# Designing an antibody Fv against a DUF3489 protein

The target was a DUF3489 domain-containing protein from Hyphomicrobiales, possibly a single domain of it. Its site spanned lysine- and leucine-bearing helices, nearby loops and a little strand.

Target sequence: MPKFTRHQSKTKSLSRKSGGPSLTKTDGLLKLLARPGGATIDELAKAAGWQLHSVRGFLAGHVRKKLGLSLSSEKAPGSDRRYSIK

Starting Fv: VH: QVQLVQSGAEVKKPGASVKVSCKASGYTSTVYKMHWVRQAPGQGLEWMGETDAILNKITYNEKFKGKATMTRDTSTSTAYMELSSLRSEDTAVYYCTIVYLSYGYEQYWGQGTLVTVSS VL: DIVMTQTPLSLSVTPGQPASISCRSSQSFVNSNGNTFLEWYLQKPGQSPKLLIYKVSNRASGVPDRFSGSGSGTGFTLKISRVEAEDVGVYYCFQSGLSSATFGGGTKLEIK

The predicted pose of the binder on its target:
Amino acid sequence: MPKFTRHQSKTKSLSRKSGGPSLTKTDGLLKLLARPGGATIDELAKAAGWQLHSVRGFLAGHVRKKLGLSLSSEKAPGSDRRYSIK
Amino acid sequence: QVQLVQSGAEVKKPGASVKVSCKASGYTSTVYKMHWVRQAPGQGLEWMGETDAILNKITYNEKFKGKATMTRDTSTSTAYMELSSLRSEDTAVYYCTIVYLSYGYEQYWGQGTLVTVSS
Amino acid sequence: DIVMTQTPLSLSVTPGQPASISCRSSQSFVNSNGNTFLEWYLQKPGQSPKLLIYKVSNRASGVPDRFSGSGSGTGFTLKISRVEAEDVGVYYCFQSGLSSATFGGGTKLEIK
């Protein structure tokens, strides 16, 4: 049951009751994926403060499986692979 | 807690237009999908269209292309649906509903807006 | 457009007995990622609809485990293992995830 607790005390910087990534992190990652050109794994990891494997899990689990969004990637010569949703 | 509050009931004459509003409160996410759904008196639910805020894409049910216009104002967290050239068969309760994508499948419904079209 | 056909149109059930509602689509609507966006809604008298089941078989938050969904391809089923008085209303299936979305015609559940 995904929900946020609305009564946050000053002892917490973010809600910890949800157990999944915070709303602002998930919202931010989806926006990066939706922008023209998408994002690299490193950009997503930096934005979320996650390890690379957690970003890959998010793309496969949350984006593709849970949300069902069309995830694609492209790799230009000399550049890192960029992921995007459409 | 998320709430969707729709504008009040409207009575219109054939040929007029109506603009229904749907204001979201309680969450700050701008990453969502919204559907507009109507229900004529005593009838089932009819999907009118979808706004995908993450992809910035609007999809209309073909039946309502040219009749319905969906817009939104992200600064006020308010979505709008305008119906033009109203006819008596447009008499219905109009609902908005949101799925917040940042949470997966958390869905919320507005209370509905009755639009009555009569001469 | 994909047509969603629900059967039966109405259902009268003794409390405590099971109920089963079918929804059939005119064609498959599995998306390119293999997801089937089939939802079930309950509209209780005088209320807005509420989501019961999403993506065929996942219960929405707060939905009792006596509700279950199943199906694949073009045929889908909502089951209520033990009907309670609060389950009265109209049930709708709903498909999305391709170019358009469609509600089924509804199934009215009553207590007898």
């Amino acid at each position: 049951m995904p929900k946020f607790t609305r009564h946050q005390s000053k002892t917490k910087s973010l809600s910890r009751k949800s157990g999944g990534p915070s709303l602002t992190k998930t919202d931010g990652l989806l926006k990066l994926l939706a922008r023209p050109g998408g994002a690299t794994i490193d950009e997503l990891a930096k934005a979320a403060g996650w390890q690379l494997h957690s970003v890959r899990g998010f793309l496969a689990g949350h984006v593709r499986k849970k949300l069902g969004l069309s995830l694609s990637s492209e790799k230009a010569p000399g550049s890192d692979r960029r992921y995007s949703i459409k | 807690q998320v709430q969707l509050v729709q504008s009040g009931a409207e009575v219109k004459k054939p040929g007029a237009s109506v603009k229904v509003s749907c204001k979201a409160s309680g969450y700050t996410s701008t990453v969502y999908k919204m559907h507009w759904v109507r229900q004529a008196p005593g009838q089932g639910l009819e999907w009118m269209g979808e706004t995908d805020a993450i992809l910035n894409k609007i999809t209309y049910n073909e039946k309502f292309k040219g009749k319905a216009t969906m817009t939104r104002d992200t600064s006020t967290s308010t979505a709008y649906m305008e119906l033009s050239s109203l006819r008596s068969e447009d008499t219905a309760v109009y609902y908005c509903t949101i799925v917040y994508l940042s949470y997966g499948y958390e869905q919320y419904w507005g209370q509905g807006t009755l639009v009555t079209v009569s001469s | 457009d994909i047509v969603m056909t629900q059967t039966p149109l109405s259902l009268s059930v003794t409390p405590g007995q099971p109920a089963s509602i079918s929804c059939r689509s005119s064609q498959s609507f599995v998306n390119s990622n293999g997801n089937t966006f089939l939802e079930w809604y309950l509209q209780k008298p005088g209320q807005s609809p509420k989501l019961l089941i999403y993506k065929v078989s996942n219960r929405a938050s707060g939905v009792p485990d006596r509700f279950s969904g199943s199906g694949s391809g073009t045929g889908f089923t909502l089951k209520i293992s033990r009907v309670e008085a609060e389950d009265v209303g109209v049930y709708y299936c709903f498909q999305s995830g391709l170019s358009s979305a469609t509600f089924g015609g509804g199934t009215k559940l009553e207590i007898k």

All structures and outcomes here were computed, and none came from an experiment. HC and LC mark the binder's heavy and light chains, each numbered sequentially. Each trial was built on, and compared with, the best design so far. The starting Fv had no reliable predicted pose.

## 1. HC V31Y + LC N35T

These replacements enlarged a CDR-H1 valine and shortened a CDR-L1 asparagine, neither with known contacts. The pair underperformed in silico and was dropped. The pose stayed uncertain, leaving no contacts to explain the result.

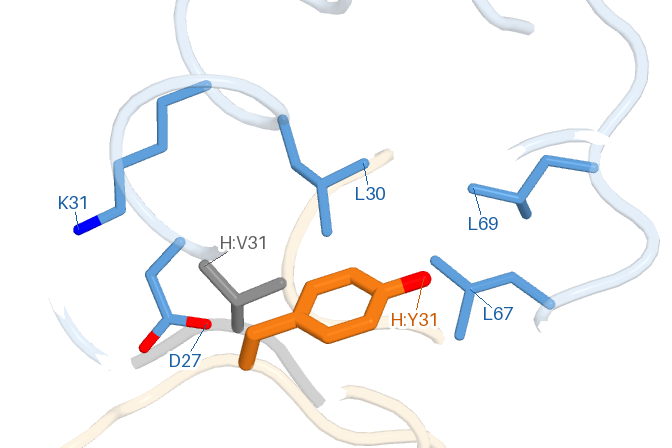
HC V31Y near target D27, L30 and K31, with the old side chain gray, the new one orange and target residues blue. Only one of the repeated predictions is pictured each time, with dashes for its possible hydrogen bonds; the text goes by what most predictions agree on, which may be fewer bonds.

## 2. HC K33R + HC G104P

Neither HC K33 in CDR-H1 nor HC G104 in CDR-H3 had assignable contacts. The variant outperformed the start in silico and became the best design so far. A defined pose emerged, with HC R33 hydrogen-bonded to the target L67 backbone and HC P104 against target H62, K66 and L67. Proline may have stiffened the loop while adding nonpolar surface, though either replacement could have been responsible.

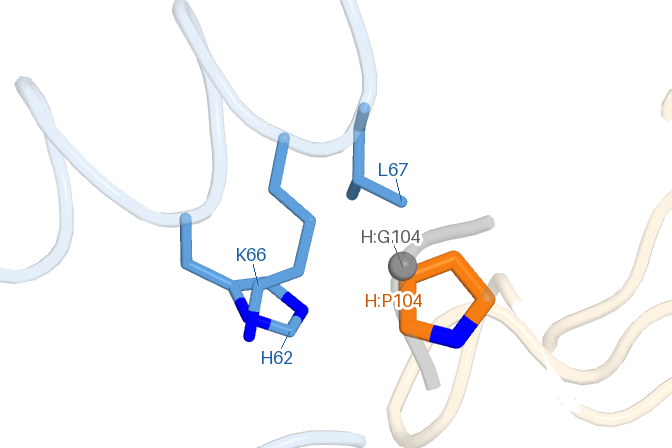
HC G104P beside target H62, K66 and L67.

## 3. HC L101S + HC Y103R

In CDR-H3, HC L101 rested on target L67 and made a backbone hydrogen bond to target H62, while HC Y103 had no lasting contact. The replacements were predicted to destabilize the complex greatly and were discarded. No dependable pose remained. Serine may have removed useful hydrophobic contact, or arginine may have been repelled by this basic target.

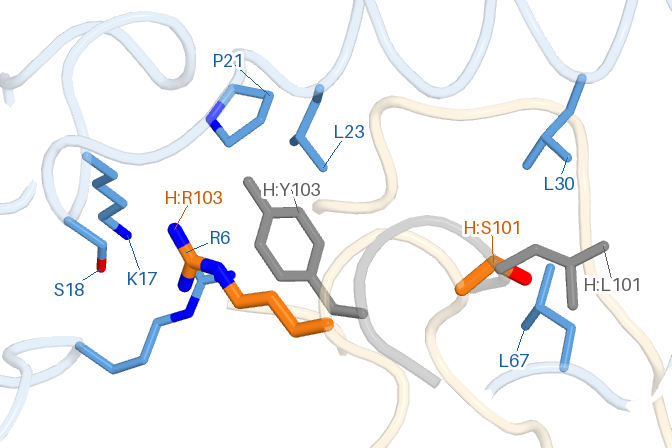
HC L101S + HC Y103R overlaid on the earlier pose, near target L23, L30 and L67.

## 4. HC V31I + HC P104I

HC V31 nestled against target D27, L30 and K31, and HC P104 against target H62, K66 and L67. The double isoleucine variant underperformed badly in silico and was set aside. Its placement was uncertain. Both positions stayed nonpolar, suggesting that side-chain shape or proline's backbone constraint mattered.

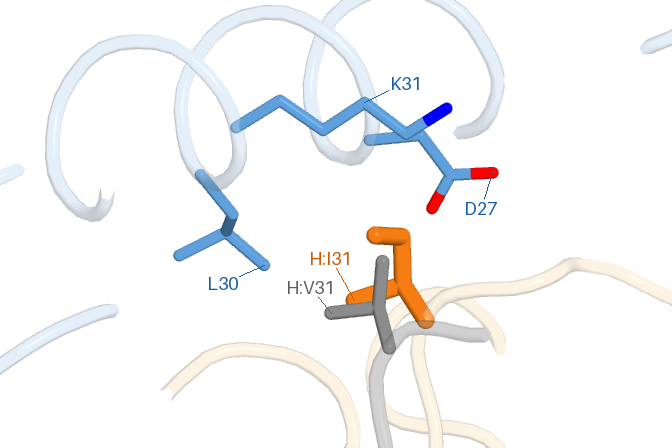
HC V31I beside target D27, L30 and K31.

## 5. HC S29F

HC S29 in CDR-H1 formed a hydrogen bond with target D27. Phenylalanine was predicted to destabilize the complex severely, so serine stayed. The model no longer settled on a pose, probably because a bulky ring could not replace a small hydroxyl partner for aspartate.

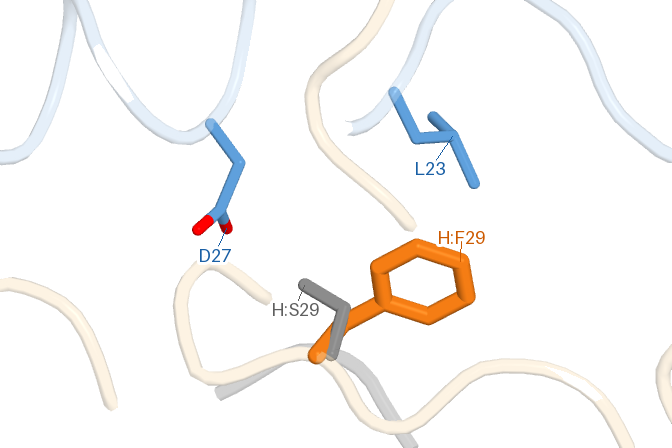
HC S29F near target L23 and D27.

## 6. LC K55T

LC K55 in CDR-L2 hydrogen-bonded to the backbone of target K65. Threonine underperformed by a wide margin in silico and was rejected. The pose became unreliable. The shorter side chain probably could not reach the backbone as lysine had.

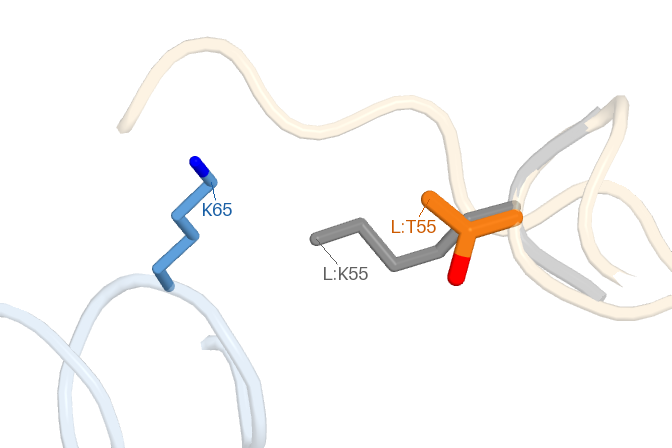
LC K55T overlaid on the earlier pose, beside target K65.

## 7. HC V31A + HC P104D

HC V31 lay against target D27, L30 and K31, while HC P104 met target H62, K66 and L67. Predicted to destabilize the complex strongly, the pair was dropped. No clear docking survived. Alanine may have left a gap, and aspartate, despite the nearby lysine, lacked proline's rigid nonpolar ring. Their effects could not be separated.

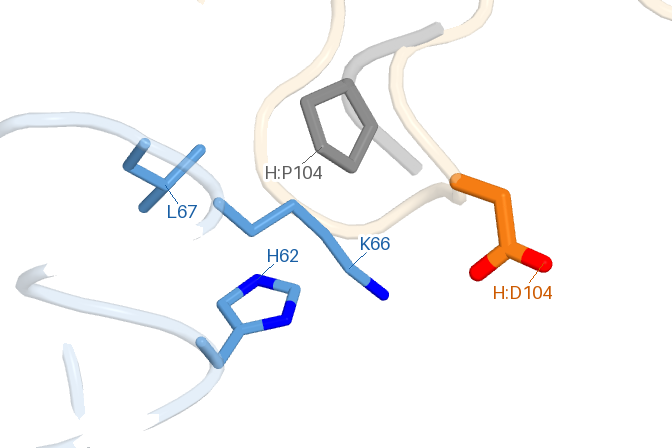
HC P104D overlaid on the earlier pose, beside target H62, K66 and L67.

## 8. HC I54Q

HC I54 in CDR-H2 leaned on target L30, K31 and A34. Glutamine greatly underperformed isoleucine in silico and was not kept. The Fv lost its defined placement, plausibly because a polar amide suited this largely nonpolar helix face poorly.

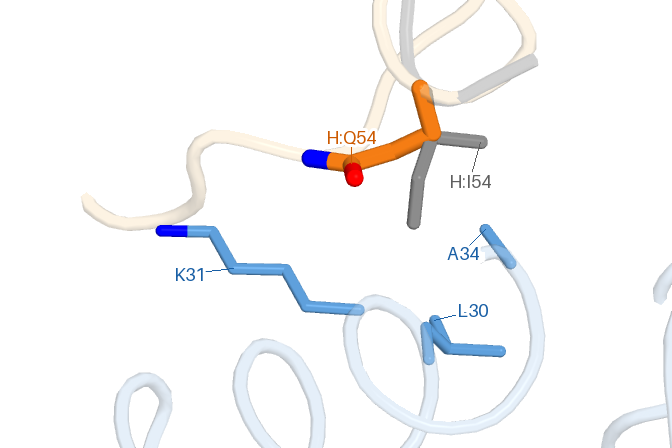
HC I54Q overlaid on the earlier pose, beside target L30, K31 and A34.

## 9. HC I54N + LC F37I

HC I54 covered target L30, K31 and A34, and LC F37 in CDR-L1 lay over target G68. The combination was predicted to destabilize the complex sharply and was discarded. The pose was again unresolved. Asparagine probably shared glutamine's mismatch, although losing the LC aromatic ring may also have contributed.

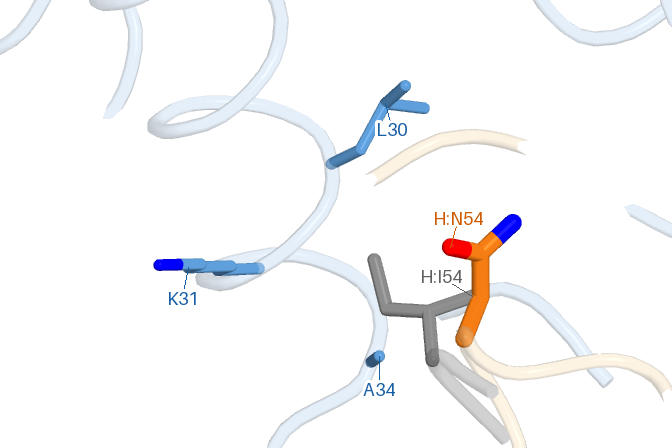
HC I54N overlaid on the earlier pose, beside target L30, K31 and A34.

## 10. HC L101H + HC Y103P

HC L101 contacted target L67 and, through its backbone, target H62, whereas HC Y103 had no regular partner. In silico the variant underperformed heavily, and both original residues stayed. It gave no trustworthy pose. Histidine, like serine, may have been too polar at HC 101, or another proline may have distorted CDR-H3.

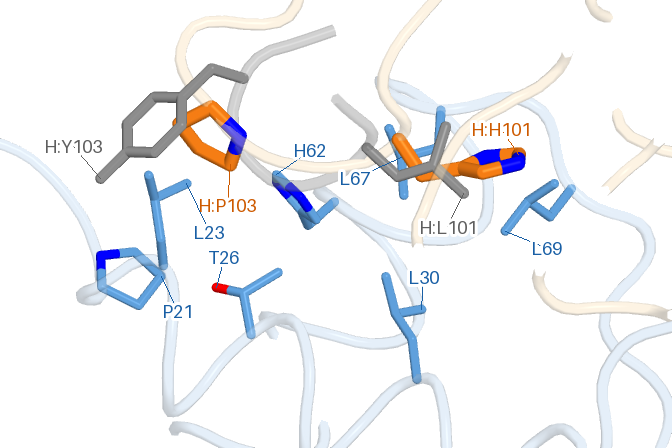
HC L101H + HC Y103P near target L23, L30, H62 and L67.

## 11. LC N31D

LC N31 in CDR-L1 only grazed target G68. Aspartate was predicted to stabilize the complex and was carried forward. Its contact stayed marginal, and HC Y27 lost a hydrogen bond to target D27, so contacts did not explain the gain. Negative charge may have suited the basic target.

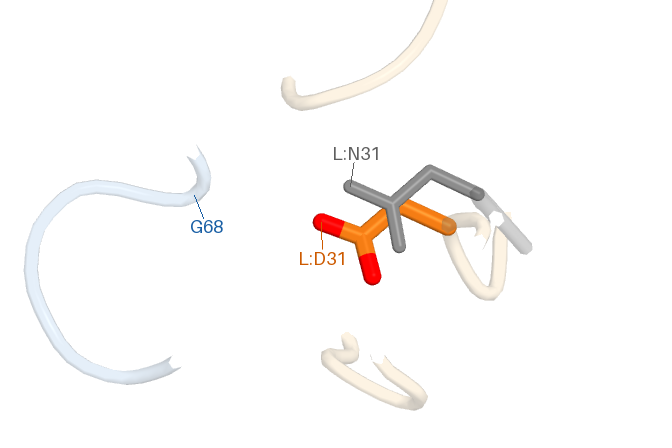
LC N31D beside target G68.

## 12. HC D52L + LC L98H

HC D52 in CDR-H2 brushed target L69, and LC L98 in CDR-L3 had no persistent contact. Together the replacements outperformed the best design so far in silico, and both were kept. Neither gained contacts, but the pose shifted. HC Y27 regained its bond to target D27, HC S102 hydrogen-bonded to target T24, and HC Y103 settled against that threonine. The benefit was probably indirect, and its source unresolved.

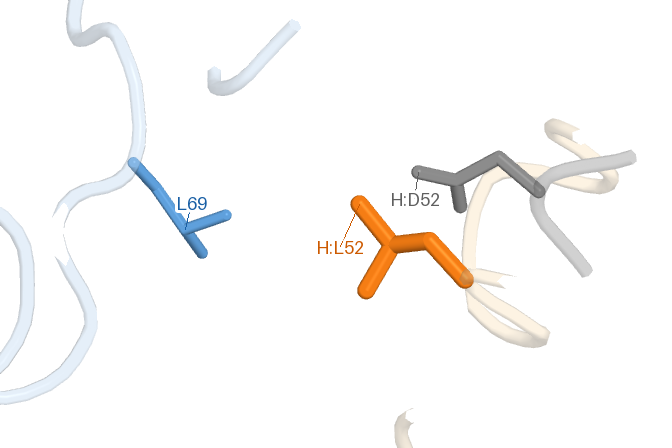
HC D52L beside target L69.

## 13. HC Y103I + LC D31H

HC Y103 now sat against target L14 and T24, while LC D31 skimmed target G68. This pair was predicted to destabilize the complex and was not retained. In a shifted pose, HC I103 and HC S102 met target L23, and LC H31 pressed against target G68 and hydrogen-bonded to its backbone. However, HC S102, LC N33 and LC N35 lost hydrogen bonds to target T24 and the L69 and R64 backbones, respectively. Those losses may have outweighed the gains.

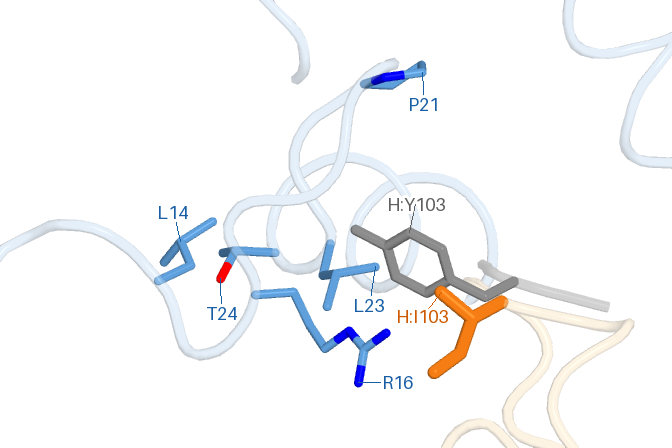
HC Y103I near target L14, L23 and T24.

## 14. HC Y103W + HC Y108L

Both CDR-H3 tyrosines touched target L14, and HC Y103 also reached target T24. The variant underperformed in silico, so both stayed. The pose moved, HC W103 turned to target F4, HC L108 made no sustained contact, and HC Y27 lost its bond to target D27. Giving up the aromatic cover on target L14 was a plausible cause.

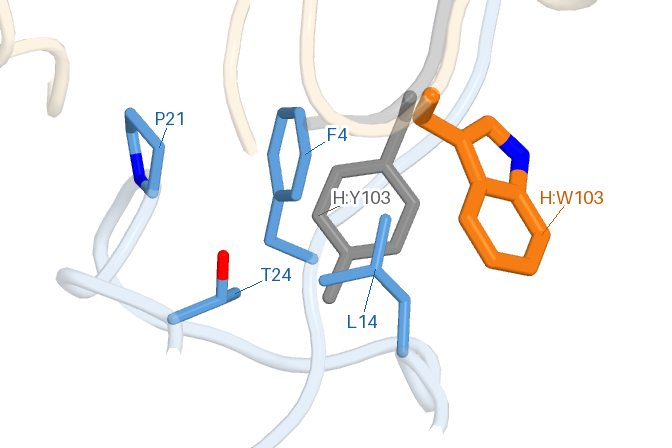
HC Y103W near target F4, L14 and T24.

## 15. HC A53S + HC Y108W

HC A53 in CDR-H2 had no consistent contact, and HC Y108 rested against target L14. The replacements were predicted to stabilize the complex and were adopted. HC W108 kept target L14, perhaps covering it better, while HC S53 still had no steady partner. HC T30 gained a hydrogen bond to target K31, and HC I54 traded that lysine for target I85. Hydrogen bonds from HC Y27 to target D27 and from HC S102 to its backbone disappeared. Neither replacement was tested alone.

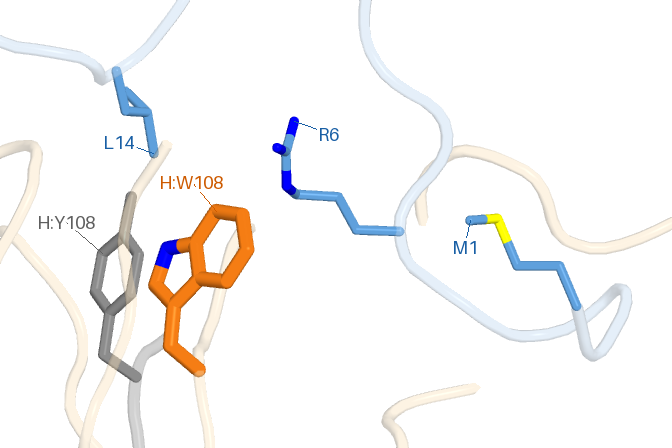
HC Y108W near target M1, R6 and L14.

## The final design

The overall best carried HC K33R + D52L + A53S + G104P + Y108W and LC N31D + L98H. It far outperformed the start in silico, with a confidently predicted interface.

Final Fv: VH: QVQLVQSGAEVKKPGASVKVSCKASGYTSTVYRMHWVRQAPGQGLEWMGETLSILNKITYNEKFKGKATMTRDTSTSTAYMELSSLRSEDTAVYYCTIVYLSYPYEQWWGQGTLVTVSS VL: DIVMTQTPLSLSVTPGQPASISCRSSQSFVDSNGNTFLEWYLQKPGQSPKLLIYKVSNRASGVPDRFSGSGSGTGFTLKISRVEAEDVGVYYCFQSGHSSATFGGGTKLEIK

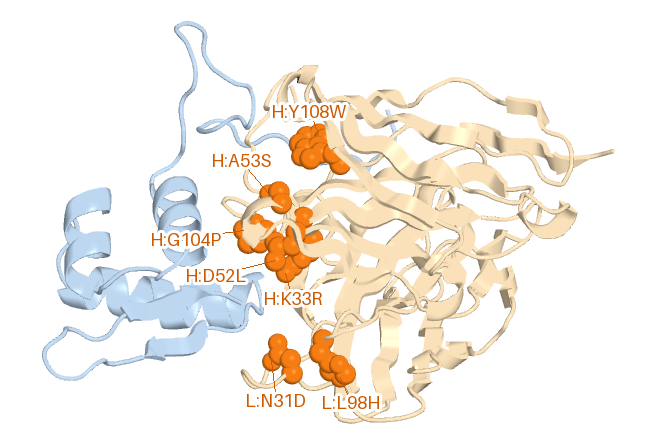
The final complex, with the target pale blue, the binder pale orange and side chains differing from the start as orange spheres.

## What the predictions favored

The predictions favored nonpolar side chains against the target's helices: HC V31, I54 and L101 around target L30, and HC P104 against target H62, K66 and L67. Aromatic HC Y27, Y103 and W108 covered target L14, while LC F37 lay over target K66 and G68.

Small hydroxyl residues at HC 29, 30 and 102 supplied hydrogen bonds to target D27, K31 and T24. LC N33, N35 and K55 bonded to the target backbone at R64, K65 and L69, and aspartate was preferred over asparagine at LC 31.

The clearest things to avoid, each tested alone, were a bulky nonpolar ring at HC 29, a polar amide at HC 54 and a short side chain at LC 55. Paired replacements also argued, less directly, against polar residues at HC 101 and against giving up HC V31, Y103 or P104.